Designing a nanobody against a Lactobacillus PRD domain protein

Our target is a PRD domain protein from Lactobacillus, possibly just one domain of it.

Target sequence: MKVELYKEFQKYIAKSNYKDELRRVMVYVVSLIHQNKLHPSDIETQILGNHLSEMVNRAKNGKKLEKVDKKIFAKVSQQSLEMSQQVVDFIDNNIGKIAESEKYVLSIHFENMKLD

The binder is a nanobody of 122 residues.

Starting design: QVQLQESGGGLVQAGGSLRLSCAKSGRSLRTFIMGWFRQAPGKEREFVAAITLRSGSTNYADSVKGRFTILRDKGMNTAYLQMNSLEPEDTAVYYCAASLQYFFTEDNVNFWGQGTQVTVSS

Co-folded model of the target and the binder:
């Protein structure tokens, strides 16, 4: 299947100091979104694009996101947490190490894409 | 898109109370956090209070702790700010805010209300 990036993702790639890395992450994330049958709105792709750019920046610069209170995420679906873990694993293996908290913060973005 | 409508502002004497309401409507996006910022004349807009809609977890600016309480309804479409023991320094335009993401800062707020004036007279 041919993966096309969201319009808002391409804007963040254009601004990025790590264009190749960000593009690779974004292609992977679009694939996960399609595999999981999610249909984000334009505003959701804009917000996610910014967040992915920040994740790549942290990975490239060795910056660690602060710890989060995991209880805040107790009602986030297993699907959203698994998607987020896959993205974190991809970044860890291909770009640079990031904090465990990245899984939880990113999961909100996928959770918001689910239908009511 | 999400639309936010504030109500409940007005004029009150020092020591008094007001309750602000913010109703969320429009596109059915799952807002993660709702909250309030305020802007006094000649000052930058500042955080007041926030509530994570699904968990009910709250956070407050130090200047309002113990006096203000943020609440949400069960439908997660309305946030309330109960403001007690009001002081003249609380005079500001209060803005309802909503975020689709974990971080609740002025730069990360995704939707803003129009603002409601709160004036506390001595």
């Amino acid at each position: 299947m041919k993966v096309e990036l969201y319009k808002e993702f391409q804007k963040y790639i254009a601004k990025s100091n790590y264009k190749d890395e960000l593009r690779r992450v974004m292609v992977y994330v679009v694939s996960l979104i399609h595999q999981n049958k999610l249909h984000p709105s334009d505003i959701e792709t804009q917000i996610l694009g910014n967040h992915l750019s920040e994740m790549v920046n942290r990975a490239k610069n060795g910056k660690k996101l602060e710890k989060v209170d995991k209880k805040i995420f107790a009602k986030v679906s297993q699907q959203s947490l698994e998607m987020s873990q896959q993205v974190v694993d991809f970044i860890d293996n291909n770009i640079g190490k990031i904090a465990e908290s990245e899984k939880y913060v990113l999961s909100i973005h996928f959770e918001n894409m689910k239908l009511d | 898109q999400v639309q936010l409508q504030e109500s409940g502002g007005g004029l009150v004497q020092a020591g008094g109370s007001l309750r602000l309401s913010c109703a969320k409507s429009g596109r059915s996006l799952r807002t993660f956090i709702m909250g309030w910022f305020r802007q006094a004349p000649g000052k930058e807009r500042e955080f007041v209070a926030a509530i994570t809609l699904r968990s009910g977890s709250t956070n407050y600016a130090d200047s309002v702790k113990g006096r203000f309480t943020i609440l949400r309804d069960k439908g997660m479409n309305t946030a309330y700010l109960q403001m007690n023991s009001l002081e003249p320094e609380d005079t500001a335009v209060y803005y309802c805010a909503a975020s689709l993401q974990y971080f609740f800062t002025e730069d990360n707020v995704n939707f803003w209300g129009q603002g409601t004036q709160v004036t506390v007279s001595s």

The site combines hydrophobic target residues, including Ile43, Ile47, Val68, Ile72, Phe73, Val76, Val105 and Ile108, with polar ones such as Glu44, Lys75, Glu111, Asn112 and Asp116. Numbering runs sequentially along each chain, without an antibody scheme, and all replacements are in the binder. Every structure and binding outcome here is computed, not measured.

Step 1. We begin with Phe32→Val in CDR1, and predicted affinity decreases sharply. The phenylalanine rests against the target's Ile72 and Ile108, whereas the valine variant has no reliable docked position. A short, branched side chain probably cannot span that hydrophobic surface. We keep the starting design.

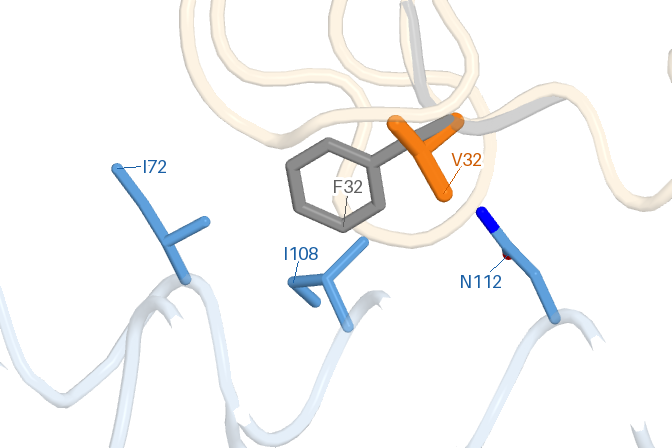
Phe32→Val, laid onto the earlier pose near the target's Ile72, Ile108 and Asn112, with the old side chain gray, the new one orange and target residues blue. In every panel, a dashed line is a polar contact in that particular model; the description keeps to bonds found in a majority of the models.

Step 2. Leu29→Asn in CDR1 with Asn110→Leu in CDR3 is computed to be unfavorable. Leu29 lies against the target's Ile43 and Glu44, and Asn110 against its Ile47. The variant cannot be placed with confidence, and either replacement could be responsible. Neither is kept.

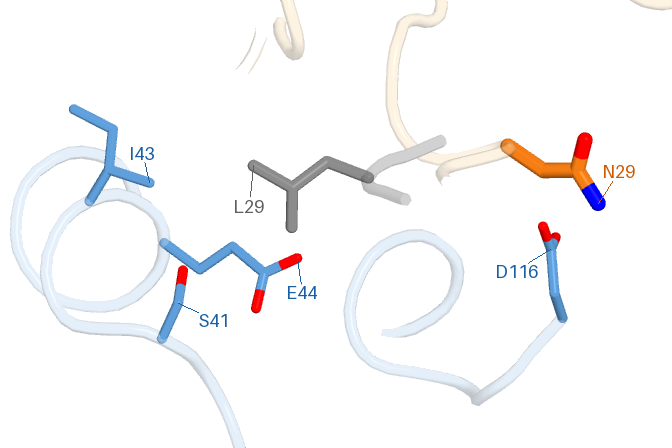
Leu29→Asn, laid onto the earlier pose beside the target's Ser41, Ile43, Glu44 and Asp116.

Step 3. With Phe32→Trp in CDR1 and Thr52→Val in CDR2, we expect a stronger binder. The larger ring keeps the target's Ile108 and trades Ile72 for Val76. Meanwhile Val52 settles against Ile72, which threonine only grazed; exchanging a hydroxyl for a methyl plausibly suits that nonpolar neighbor. The binder's Leu100 and Phe111 also gain contact with the target's Ile43. We cannot divide the credit, and both replacements go forward.

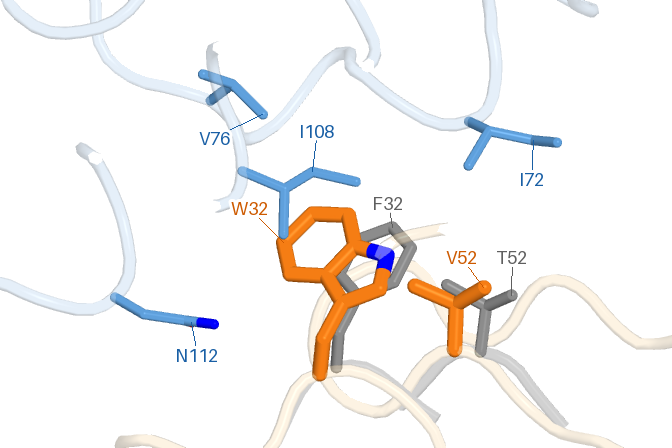
Phe32→Trp and Thr52→Val with the target's Ile72, Val76, Ile108 and Asn112.

Step 4. Next come Leu100→Tyr and Tyr102→Leu in CDR3, a pair computed to be highly unfavorable. Leu100 contacts the target's Ile43 and Ile47, and its backbone hydrogen-bonds to Asn112. Tyr102 covers the target's Val68, Phe73, Val105 and Ile108. No dependable pose remains, perhaps because the first position is crowded or the second underfilled. The step 3 design stands.

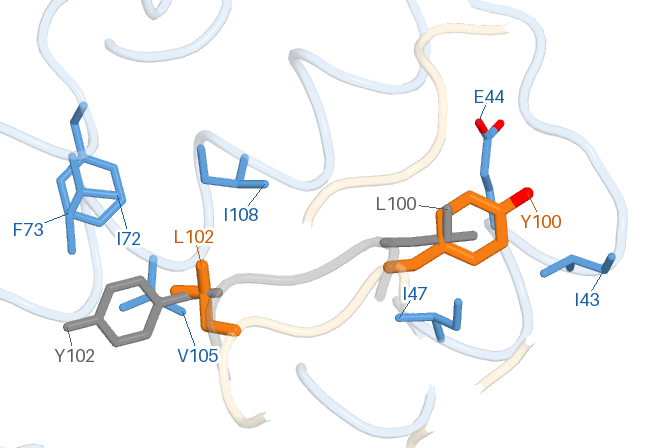
Leu100→Tyr and Tyr102→Leu among the target's Ile43, Glu44, Ile47, Ile72, Phe73, Val105 and Ile108.

Step 5. Predicted affinity increases with Arg54→Ser in CDR2 and Phe103→Leu in CDR3. Arg54 has a salt bridge to the target's Glu111 and leans on Lys75; serine merely brushes Lys75. Phe103 meets the target's Leu65 and Val105, while leucine makes no lasting contact. Those losses do not explain a gain, but the binder's Trp32 now reaches the target's Ile72 and Phe73, so the smaller side chains may let it seat better. This becomes the best design so far.

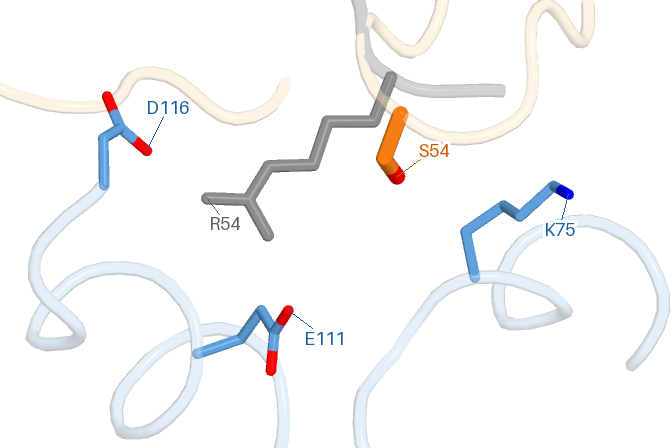
Arg54→Ser near the target's Lys75, Glu111 and Asp116.

Step 6. Gln101→Leu and Phe111→Thr, both in CDR3, give what is expected to be a much weaker binder. Gln101 rests on the target's Ile47 and Phe111 on its Ile43, and the variant has no trustworthy pose. Losing the ring over Ile43 is a plausible cause, though not an isolated one. We drop both.

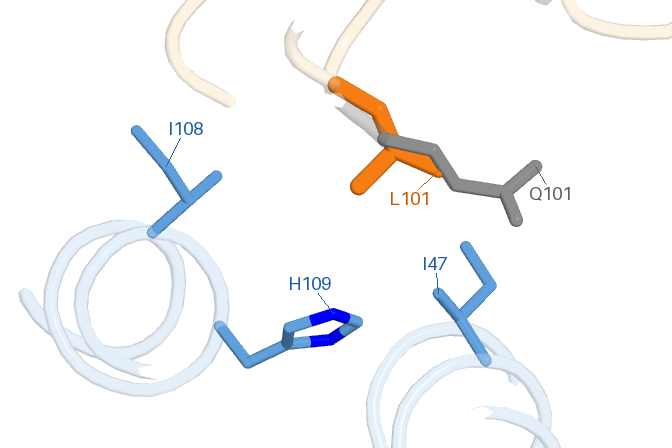
Gln101→Leu beside the target's Ile47, Ile108 and His109.

Step 7. Leu29→Gly in CDR1 with Ser54→Tyr in CDR2 leaves predicted affinity essentially unchanged. Position 29 goes from skimming the target's Ser41, Ile43 and Glu44 to skimming Asn112, Lys114 and Leu115. Tyr54 lies against the target's Lys75, Val76 and Glu111, hydrogen-bonding to the last. However, the binder's Val52 and Leu100 lose their contacts with Ile72 and Ile43, respectively, and its Arg72 approaches the like-charged target Lys75. Gains and losses seem to cancel, so we stay with step 5.

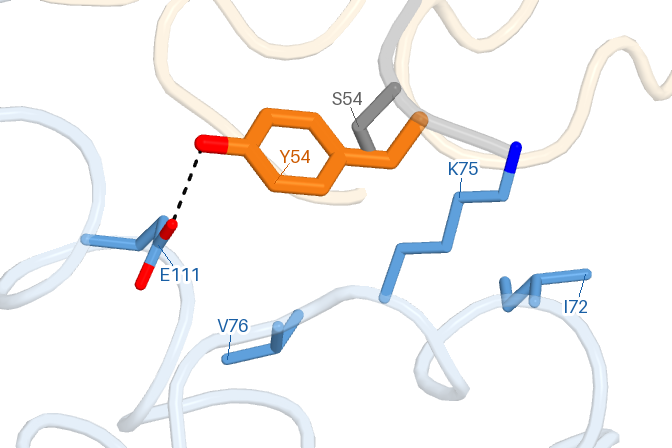
Ser54→Tyr with the target's Ile72, Lys75, Val76 and Glu111.

Step 8. For Arg30→Ile in CDR1 and Ser54→Phe in CDR2, predicted affinity decreases steeply. Arg30 forms salt bridges with the target's Glu111 and Asp116, and hydrogen bonds to the backbone of Lys114 and Leu115. An isoleucine side chain can do neither. The nanobody docks differently, with Ile30 on the target's Ile108 and His109, and Phe54 on the patch that Tyr102 occupied. Losing the charged anchor may permit this shift, although Phe54 could also drive it. We keep neither.

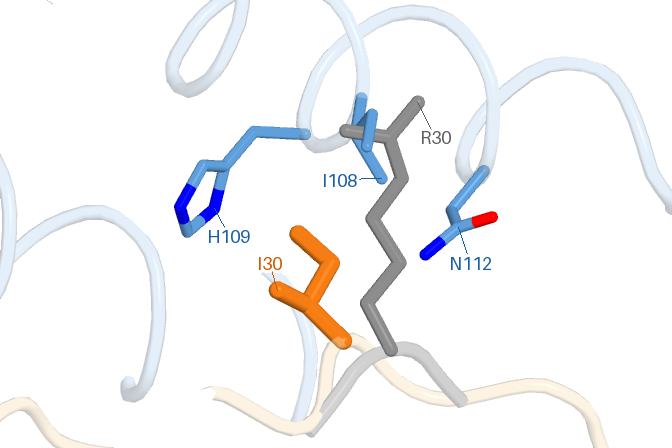
Arg30→Ile, with the old binder laid onto the new pose, near the target's Ile108, His109 and Asn112.

Step 9. Pairing Val52→Tyr in CDR2 with Tyr102→Leu in CDR3 is computed to be strongly unfavorable. Val52 sits on the target's Ile72 and Tyr102 on the patch around Phe73, and the variant's placement is uncertain. Leu102 recurs from step 4, which casts suspicion on it, but bulky Tyr52 may also contribute. The best design so far is unchanged.

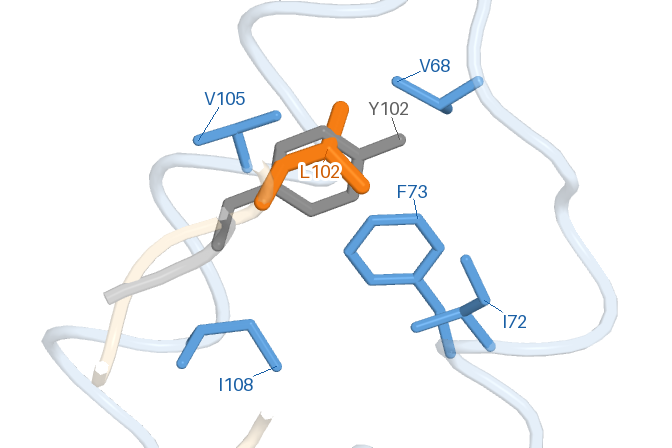
Tyr102→Leu among the target's Val68, Ile72, Phe73, Val105 and Ile108.

Step 10. With Leu29→Gln in CDR1 and Tyr102→Trp in CDR3, the expected result is a far weaker binder. Leu29 makes only glancing contacts near the target's Glu44, while Tyr102 fits against Val68, Phe73, Val105 and Ile108. No convincing pose emerges; tryptophan may be the wrong shape for that patch. The pair is set aside.

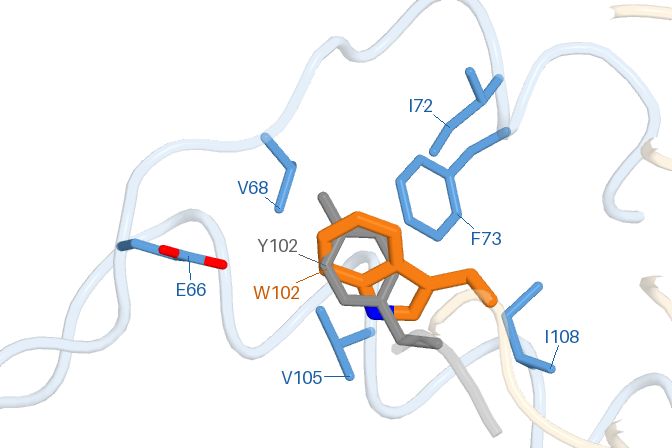
Tyr102→Trp near the target's Glu66, Val68, Ile72, Phe73, Val105 and Ile108.

Step 11. Now we take Leu29→Gln alone, and predicted affinity increases. Where leucine hardly met the target, glutamine lies against its Glu44 and hydrogen-bonds to it. An amide can donate to a carboxylate, which presumably outweighs the binder's Trp32 losing contact with the target's Ile72. This also points to Trp102 as the problem in step 10. Gln29 joins the best design so far.

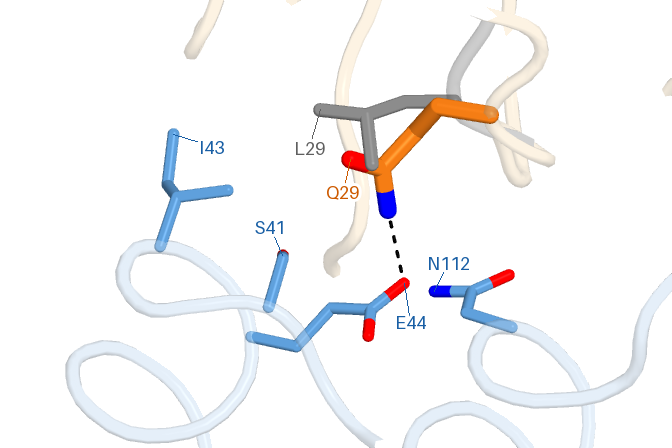
Leu29→Gln with the target's Ser41, Ile43, Glu44 and Asn112.

Step 12. Ser54→Val in CDR2 plus Asn110→Lys in CDR3 is computed to be very unfavorable. Ser54 only grazes the target's Lys75, and Asn110 its Ile43 and Ile47, yet the variant has no reliable pose. Such light contacts do not explain the result, though a new charge beside two isoleucines could be costly. We stay with step 11.

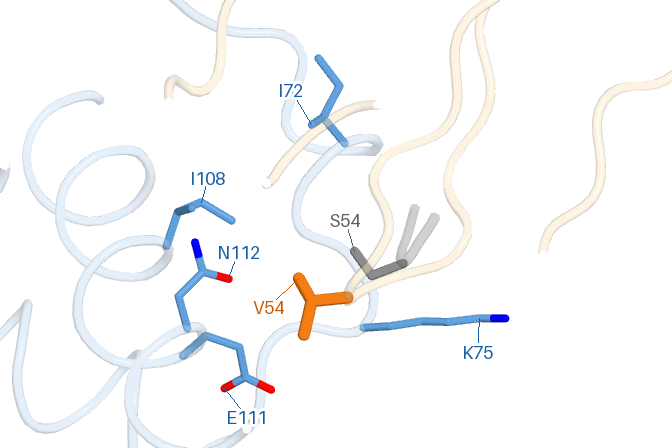
Ser54→Val near the target's Ile72, Lys75, Ile108, Glu111 and Asn112.

Step 13. Predicted affinity decreases greatly with Thr31→Ser in CDR1 and Phe111→Ser in CDR3. Thr31 just reaches the target's Asn112, whereas Phe111 rests on its Ile43. The docking becomes uncertain. As in step 6, a small polar residue replaces Phe111, suggesting that the ring matters, though it is never changed alone. Both are discarded.

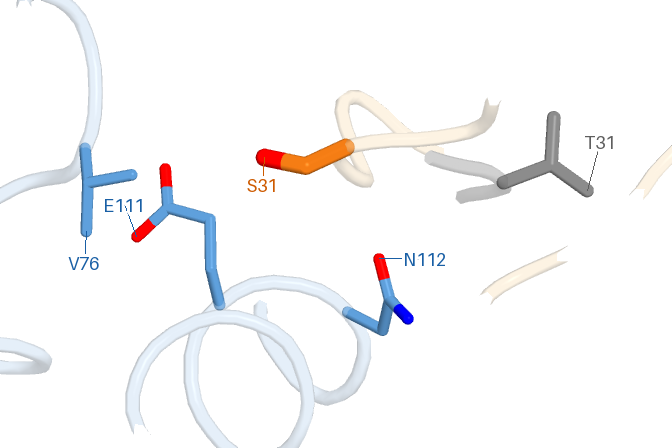
Thr31→Ser, laid onto the earlier pose beside the target's Val76, Glu111 and Asn112.

Step 14. On its own, Trp32→Met in CDR1 is expected to make a much weaker binder. Tryptophan spans the target's Phe73, Val76 and Ile108; with methionine, no credible pose is found. Taken with valine in step 1, this suggests that hydrophobicity is not enough and that a broad, rigid ring is needed. Trp32 stays.

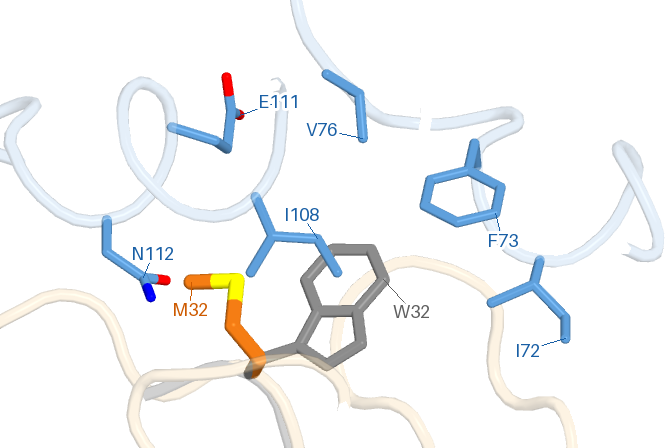
Trp32→Met, laid onto the earlier pose among the target's Ile72, Phe73, Val76, Ile108, Glu111 and Asn112.

Step 15. Ser55→Arg in CDR2 and Tyr102→Asn in CDR3 are together computed to be severely unfavorable. Ser55 touches the target's Ile72 and hydrogen-bonds to its backbone, and Tyr102 covers the hydrophobic patch around Phe73. The variant cannot be confidently placed. Arginine may be too long for the first spot, or asparagine too small and polar for the second. Neither goes forward.

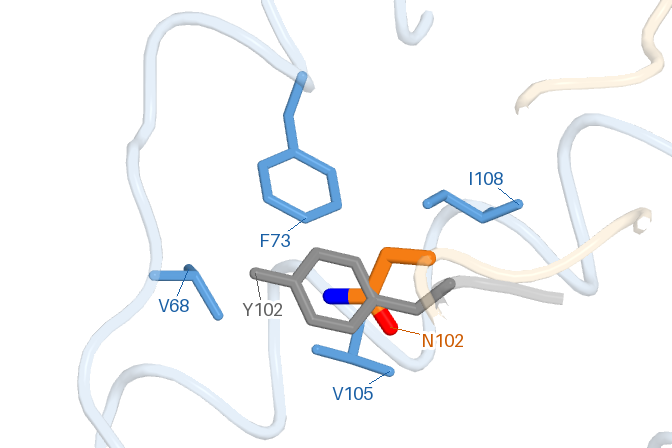
Tyr102→Asn with the target's Val68, Phe73, Val105 and Ile108.

Step 16. With Trp32→Phe in CDR1 and Ser54→Phe in CDR2, predicted affinity decreases substantially. Phe32 contacts the target's Ile72 and Ile108 but gives up Phe73 and Val76, while Phe54 moves onto Val76 and Glu111. The binder's Gln29 loses its hold on the target's Glu44, and its Arg30 stops resting on Asn112. New contacts from the binder's Tyr102 and Asn110 apparently do not compensate, and we keep neither replacement.

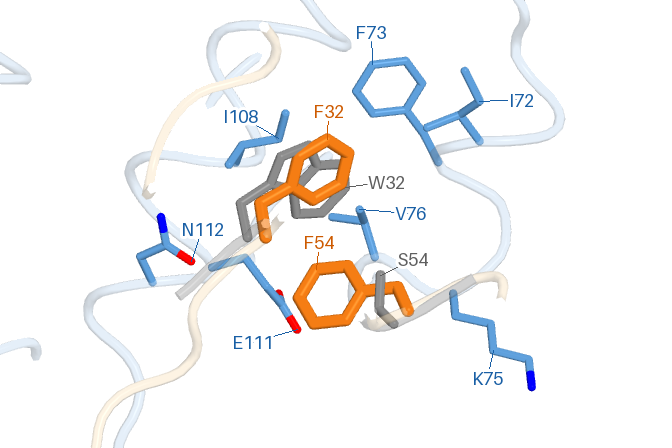
Trp32→Phe and Ser54→Phe among the target's Ile72, Phe73, Lys75, Val76, Ile108, Glu111 and Asn112.

The overall best is the step 11 design, carrying Leu29→Gln, Phe32→Trp, Thr52→Val, Arg54→Ser and Phe103→Leu. It has a confidently modelled interface and is expected to be a far stronger binder than the start.

Final design: QVQLQESGGGLVQAGGSLRLSCAKSGRSQRTWIMGWFRQAPGKEREFVAAIVLSSGSTNYADSVKGRFTILRDKGMNTAYLQMNSLEPEDTAVYYCAASLQYLFTEDNVNFWGQGTQVTVSS

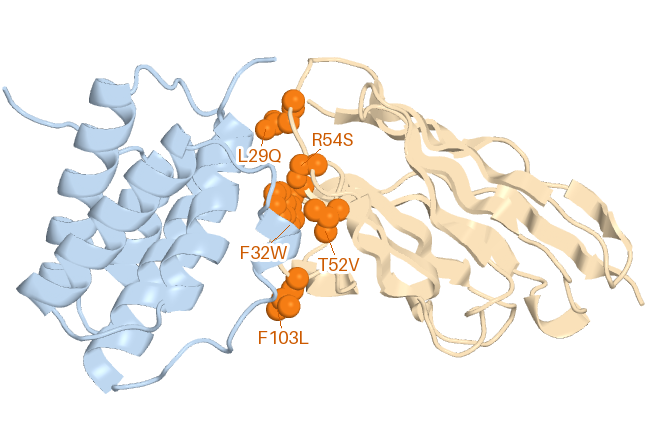
The whole final complex, with the target pale blue, the binder pale orange and side chains that differ from the start as orange spheres.

So what does this target want? The predictions favor two aromatic anchors on the binder: tryptophan at 32, over the target's Phe73, Val76 and Ile108, and tyrosine at 102, over Val68, Phe73, Val105 and Ile108. The binder's Leu100, Gln101 and Phe111 cover the target's Ile43 and Ile47, while its compact Val52 and Ser55 meet Ile72. At the polar edge, the predictions favor glutamine at 29 to hydrogen-bond with the target's Glu44, and arginine at 30 to pair with Glu111 and Asp116.

They disfavor nonaromatic residues at 32. With less certainty, since these changes come in pairs, they also disfavor replacing Tyr102 or Arg30, putting small polar residues at 111, and putting valine or phenylalanine at 54, where serine suffices despite its few contacts.